User: A phenylalanine sits on a strand of the ATP synthase epsilon chain, amid hydrophobic and acidic neighbors. What does this site want from a minibinder?

Target: MKRAMAKSFKLEVITPERLFYEGEVEMVIVRTKLGYEGFMADHAWAVKLLDTGILRIKEAGAKDFKIASITGGFIDVADMVVVFTDAAEWPEEIDVERQKRKIKEAEERIKRAKQGTSELQLAQISLNKALNRMKVRSYYENRK

Starting binder: MTAEEFKRKALRVMDEIIKEYNLTDEEVEGLKKLFKRLQKLYTNDEESFEEIKRQFYELAEKYR

Reply: The structures and binding effects described here all come from calculation, not experiment.

User: What do the binder mutations D15→F and K32→Y do?

Reply: The design is predicted to bind far more tightly and becomes the parent sequence. The starting binder has no reliable placement, but F15 now rests against target P16, G73, F74, T85 and D86. On the second helix, Y32 meets target V47, F74 and F84 and hydrogen-bonds to target D76. Rings probably suit this largely nonpolar surface better than charges, though neither mutation can be credited alone.

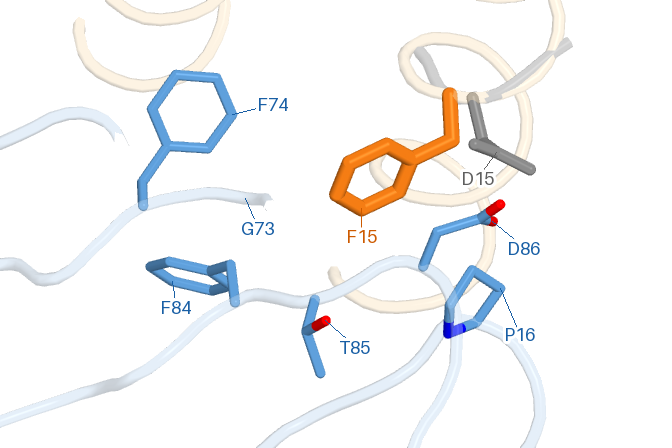
D15→F near target P16, F74 and D86, with the old side chain gray, the new orange and target residues blue. Dashes in these pictures mark polar contacts in a single prediction; the description keeps to bonds found in a majority of the models.

User: What about V28→P with F35→V?

Reply: The modelled interaction gets much weaker, so the parent sequence stays. V28 and F35 normally touch target F74 and F84, respectively, but this design finds no dependable position. Proline may disrupt the second helix, and valine may lack the ring's reach.

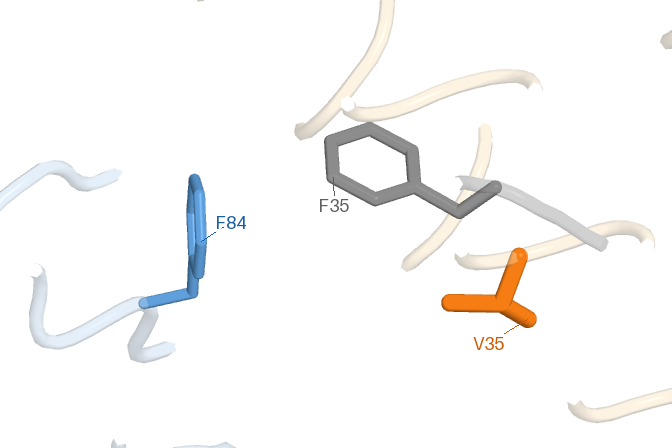
F35→V overlaid on the parent's pose, beside target F84.

User: And F15→Y with V28→F?

Reply: The calculation strongly disfavors them. Y15 hydrogen-bonds to the backbone of target G73 but leaves target P16, while F28 extends beyond target F74 to V47, K48 and L49. Binder F35 loses target F84, suggesting that added bulk disturbs the fit elsewhere.

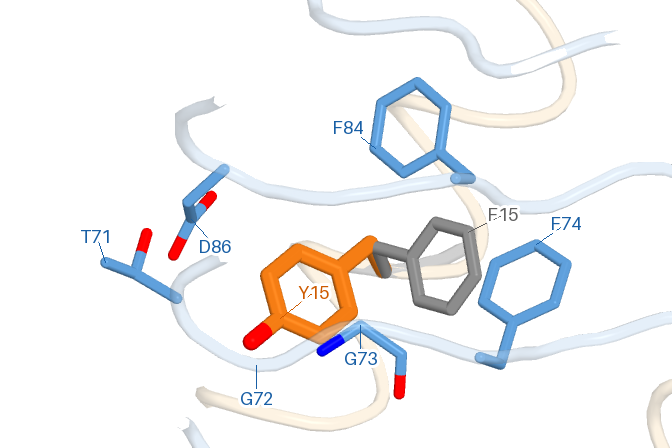
F15→Y near target G73, F74 and D86.

User: How do D25→E and R54→K fare?

Reply: This is a much poorer predicted binder. D25's salt bridge to target K33 gives way to a hydrogen bond from E25 to the backbone of target L49, so the shorter acid may fit better. Binder position 54 makes no lasting contact either way.

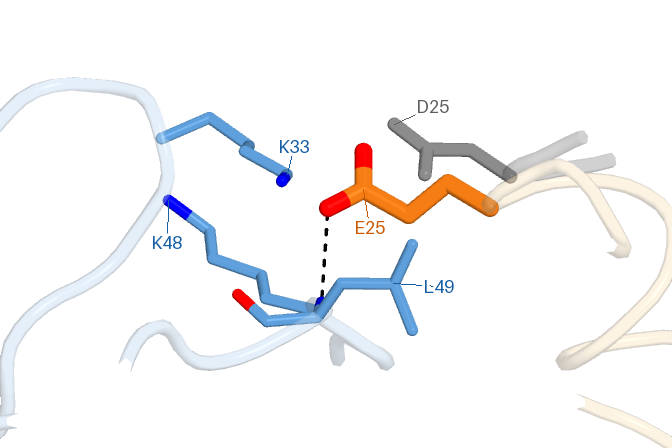
D25→E beside target K33, K48 and L49.

User: What happens with E4→R and A10→V?

Reply: They are predicted to weaken binding greatly. Binder position 4 trades target L19 for salt bridges with target E12 and E22, but approaches the like charge of target K10. The binder shifts, and its R8 loses target P16 and E17. Neither A10 nor V10 steadily engages the target.

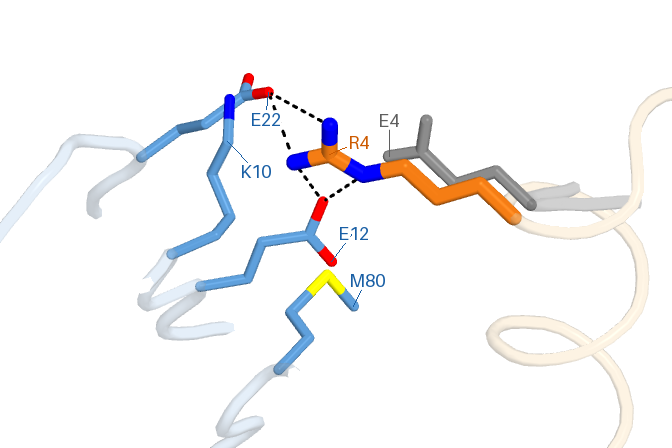
E4→R near target K10, E12 and E22.

User: And L11→F with E29→G?

Reply: Predicted binding is far weaker. L11 nestles among target I14, T15, P16 and F84, whereas F11 exchanges T15 and P16 for target F74. Binder position 29 only grazes the target in either form, though glycine may destabilize its helix.

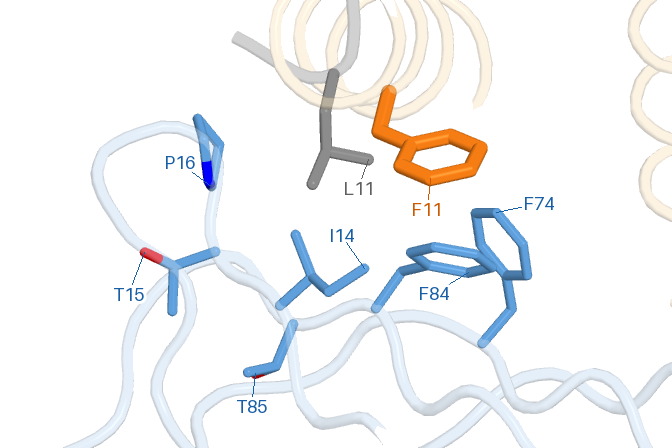
L11→F among target I14, P16, F74 and F84.

User: What comes of R8→M and L11→Y?

Reply: The design is heavily disfavored by the calculation. R8 lies along target I14, P16 and R18 and hydrogen-bonds to the backbone of target E17; methionine retains only I14. Y11 reaches target D76 with a hydrogen bond, but the binder shifts and its F15 leaves target P16.

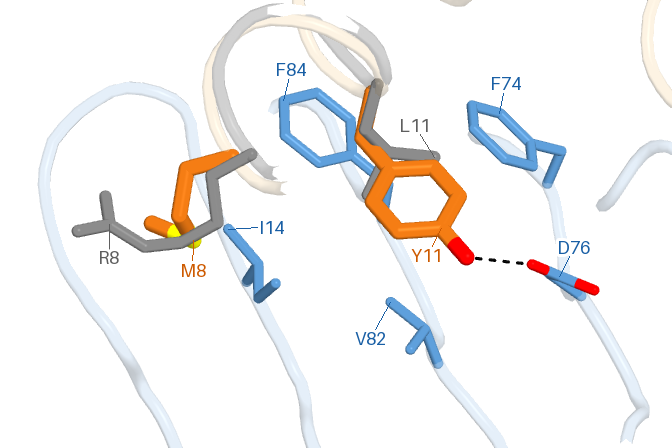
L11→Y and R8→M near target I14, D76 and F84.

User: Suppose R8→N accompanies F15→M?

Reply: The modelled interaction weakens sharply. N8 merely brushes target I14 and P16, without arginine's backbone bond, and M15 lacks the ring's contacts with target P16 and D86. Both mutations seem to loosen the hold around that proline.

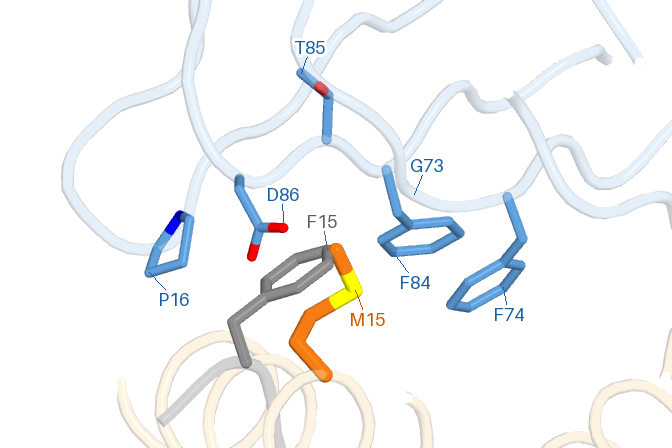
F15→M near target P16, F74 and D86.

User: What about E4→K and K19→R?

Reply: The design is predicted to bind much more weakly. R19 preserves the salt bridge to target D86, while K4 only skims target L19, which E4 lies against. Elsewhere, binder R8 loses its backbone bond and binder K36 its salt bridge to target D76. The small local changes do not readily explain so large a drop.

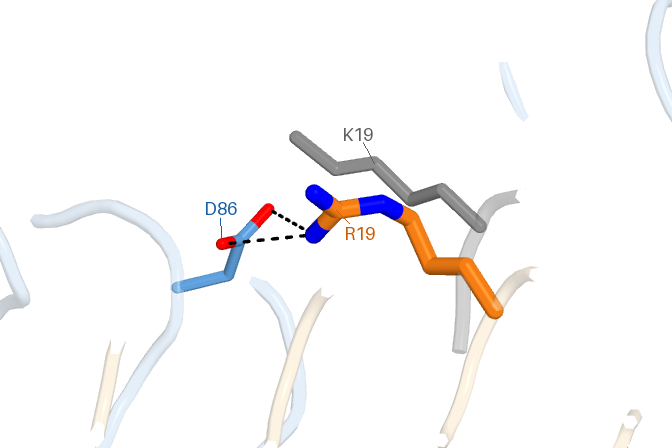
K19→R beside target D86.

User: And R8→F with N22→L?

Reply: They make a far poorer predicted binder. F8 retains target I14 and R18, but its ring cannot hydrogen-bond to target E17. In the binder's loop, L22 likewise forfeits N22's bond to target Q121. Either loss could matter.

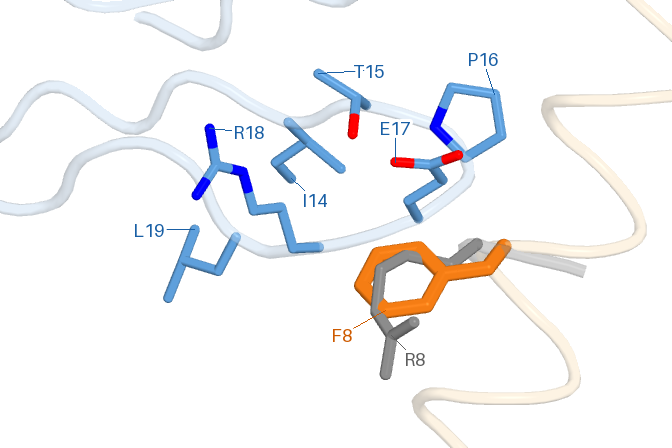
R8→F near target I14, E17 and R18.

User: How about R8→Q and Y32→L?

Reply: The calculation disfavors them by a wide margin. Q8 keeps target P16 and R18 but loses I14 and the E17 bond. L32 touches target F74 and D76, without tyrosine's hydrogen bond or its reach to target V47 and F84. Both replacements may be too short.

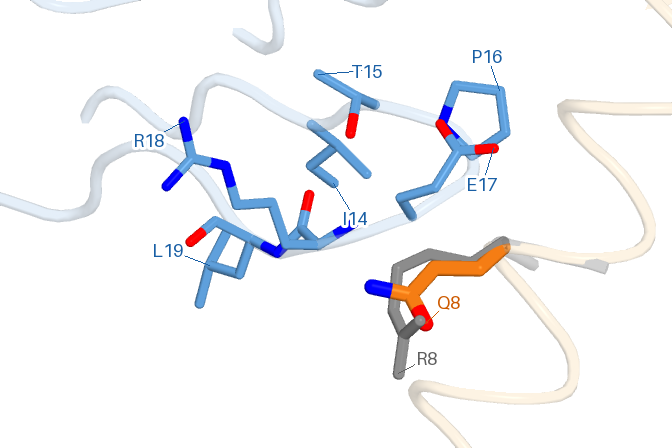
R8→Q near target P16, E17 and R18.

User: What do R12→S and F35→I do?

Reply: They are predicted to weaken binding substantially. R12 leans on target P16 and hydrogen-bonds to its backbone, whereas serine holds no steady contact. Binder position 35 moves from target F84 to F74, and the binder shifts, with its R8 also losing target P16.

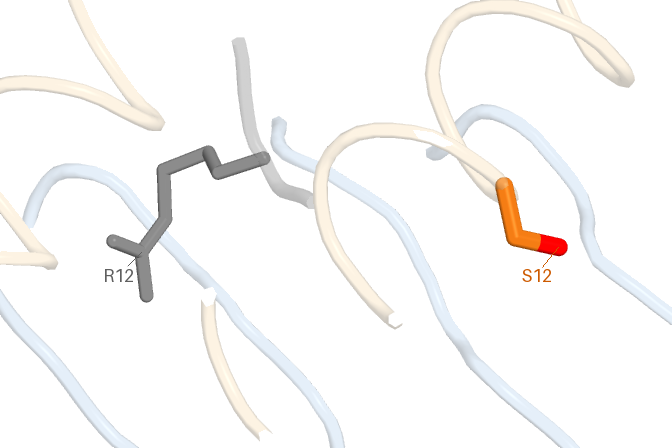
R12→S, with no target residue close enough to draw.

User: And D25→F with Y32→F?

Reply: Modelled binding gets much weaker. F25 keeps target L49 but cannot form the salt bridge to target K33. F32 retains only target F74 and lacks the hydroxyl that bonds to target D76. Hydrophobicity alone seems insufficient here.

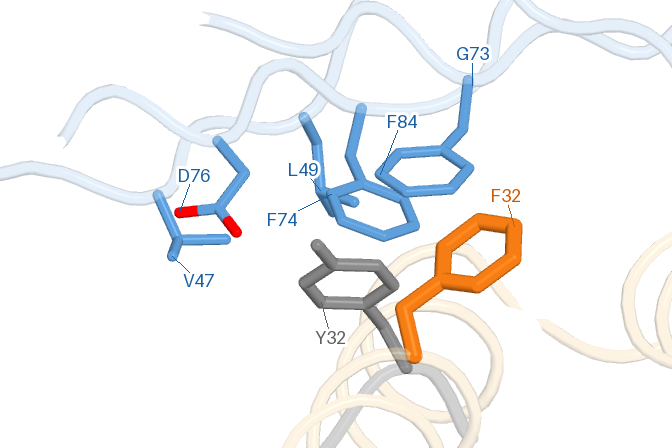
Y32→F near target V47, F74, D76 and F84.

User: What about K19→N and K33→E?

Reply: This is a better predicted binder, and both mutations join the parent sequence. N19 replaces the salt bridge to target D86 with a hydrogen bond, and binder F15 gains target F84. Binder position 33 has no persistent contact before or after. The compact amide may help the nearby ring settle, but the contacts do not show which mutation helps.

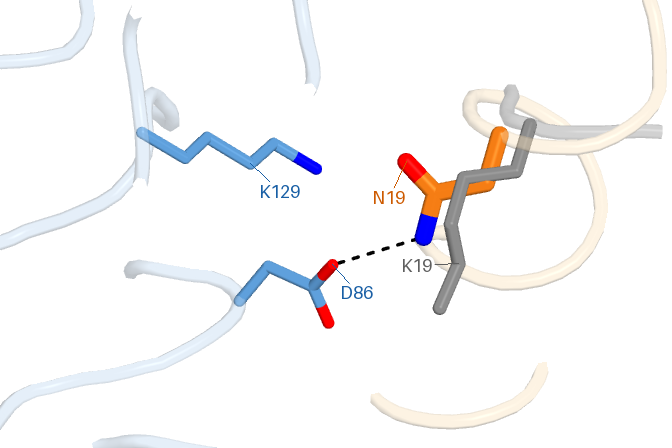
K19→N near target D86 and K129.

User: How do E16→T and E29→V fare?

Reply: The design is predicted to bind far more weakly than the new parent sequence. The binder sits differently: position 16, previously unengaged, meets target V47, while position 29 loses target L49. The glutamates may help favor the parent's orientation.

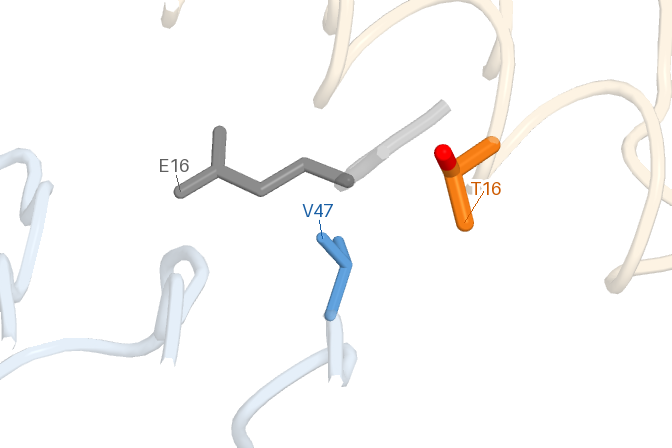
E16→T beside target V47.

User: And L11→Y with F15→W?

Reply: The calculation strongly disfavors the pair. Y11 and W15 hydrogen-bond to target D76 and D86, respectively, but both leave target P16. The binder shifts, and its N19 loses the bond to target D86. The larger side chains probably fit poorly in the original arrangement.

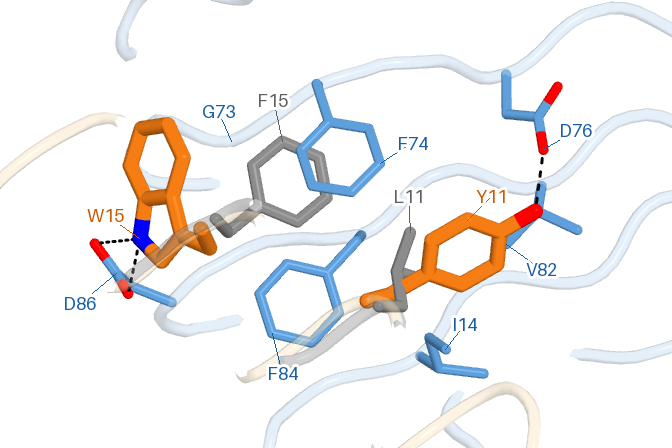
F15→W and L11→Y near target F74, D76, F84 and D86.

User: What happens with L11→G and M14→S?

Reply: Predicted binding weakens greatly. In the parent sequence, L11 covers target I14, T15, P16 and F84, and M14 meets target F74. With both trimmed, no reliable placement emerges, plausibly because the first helix loses much of its hydrophobic face.

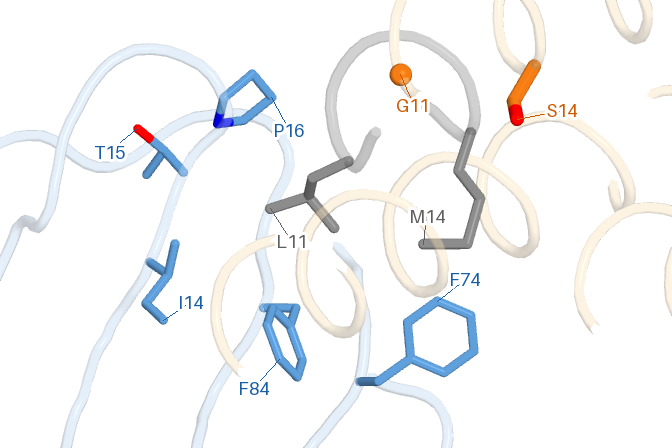
L11→G and M14→S overlaid on the parent's pose, near target I14, P16, F74 and F84.

User: Which design comes out best, and what does it teach?

Reply: The best carries D15→F, K19→N, K32→Y and K33→E. It is a far better predicted binder than the start, with a confidently modelled interface.

Its sequence: MTAEEFKRKALRVMFEIINEYNLTDEEVEGLYELFKRLQKLYTNDEESFEEIKRQFYELAEKYR

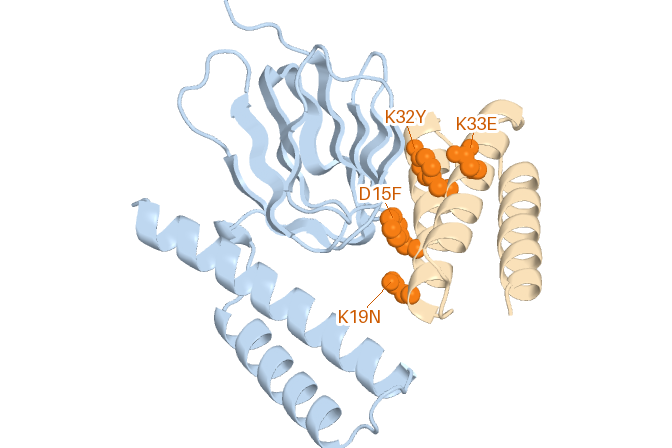
The final complex, with the target pale blue, the binder pale orange and side chains that differ from the start as orange spheres.

The predictions favor a closely fitted hydrophobic center: binder L11 and F15 against target P16 and F84, binder M14, I18 and V28 around target F74, and binder F35 on target F84. Binder Y32 supplies both a ring for that patch and a hydroxyl for target D76.

Around this center, they favor polar side chains of suitable reach. Binder R8 and R12 hydrogen-bond to the target backbone at E17 and P16, binder N19 bonds to target D86, and binder D25 and K36 form salt bridges with target K33 and D76.

Because the mutations come in pairs, individual blame is uncertain. Still, the predictions argue against enlarging binder positions 11 and 15, shrinking the central hydrophobic residues, replacing R8 or R12, or putting proline or glycine into the helices. They also disfavor gaining a hydrogen bond or salt bridge at the cost of the binder's hold around target P16.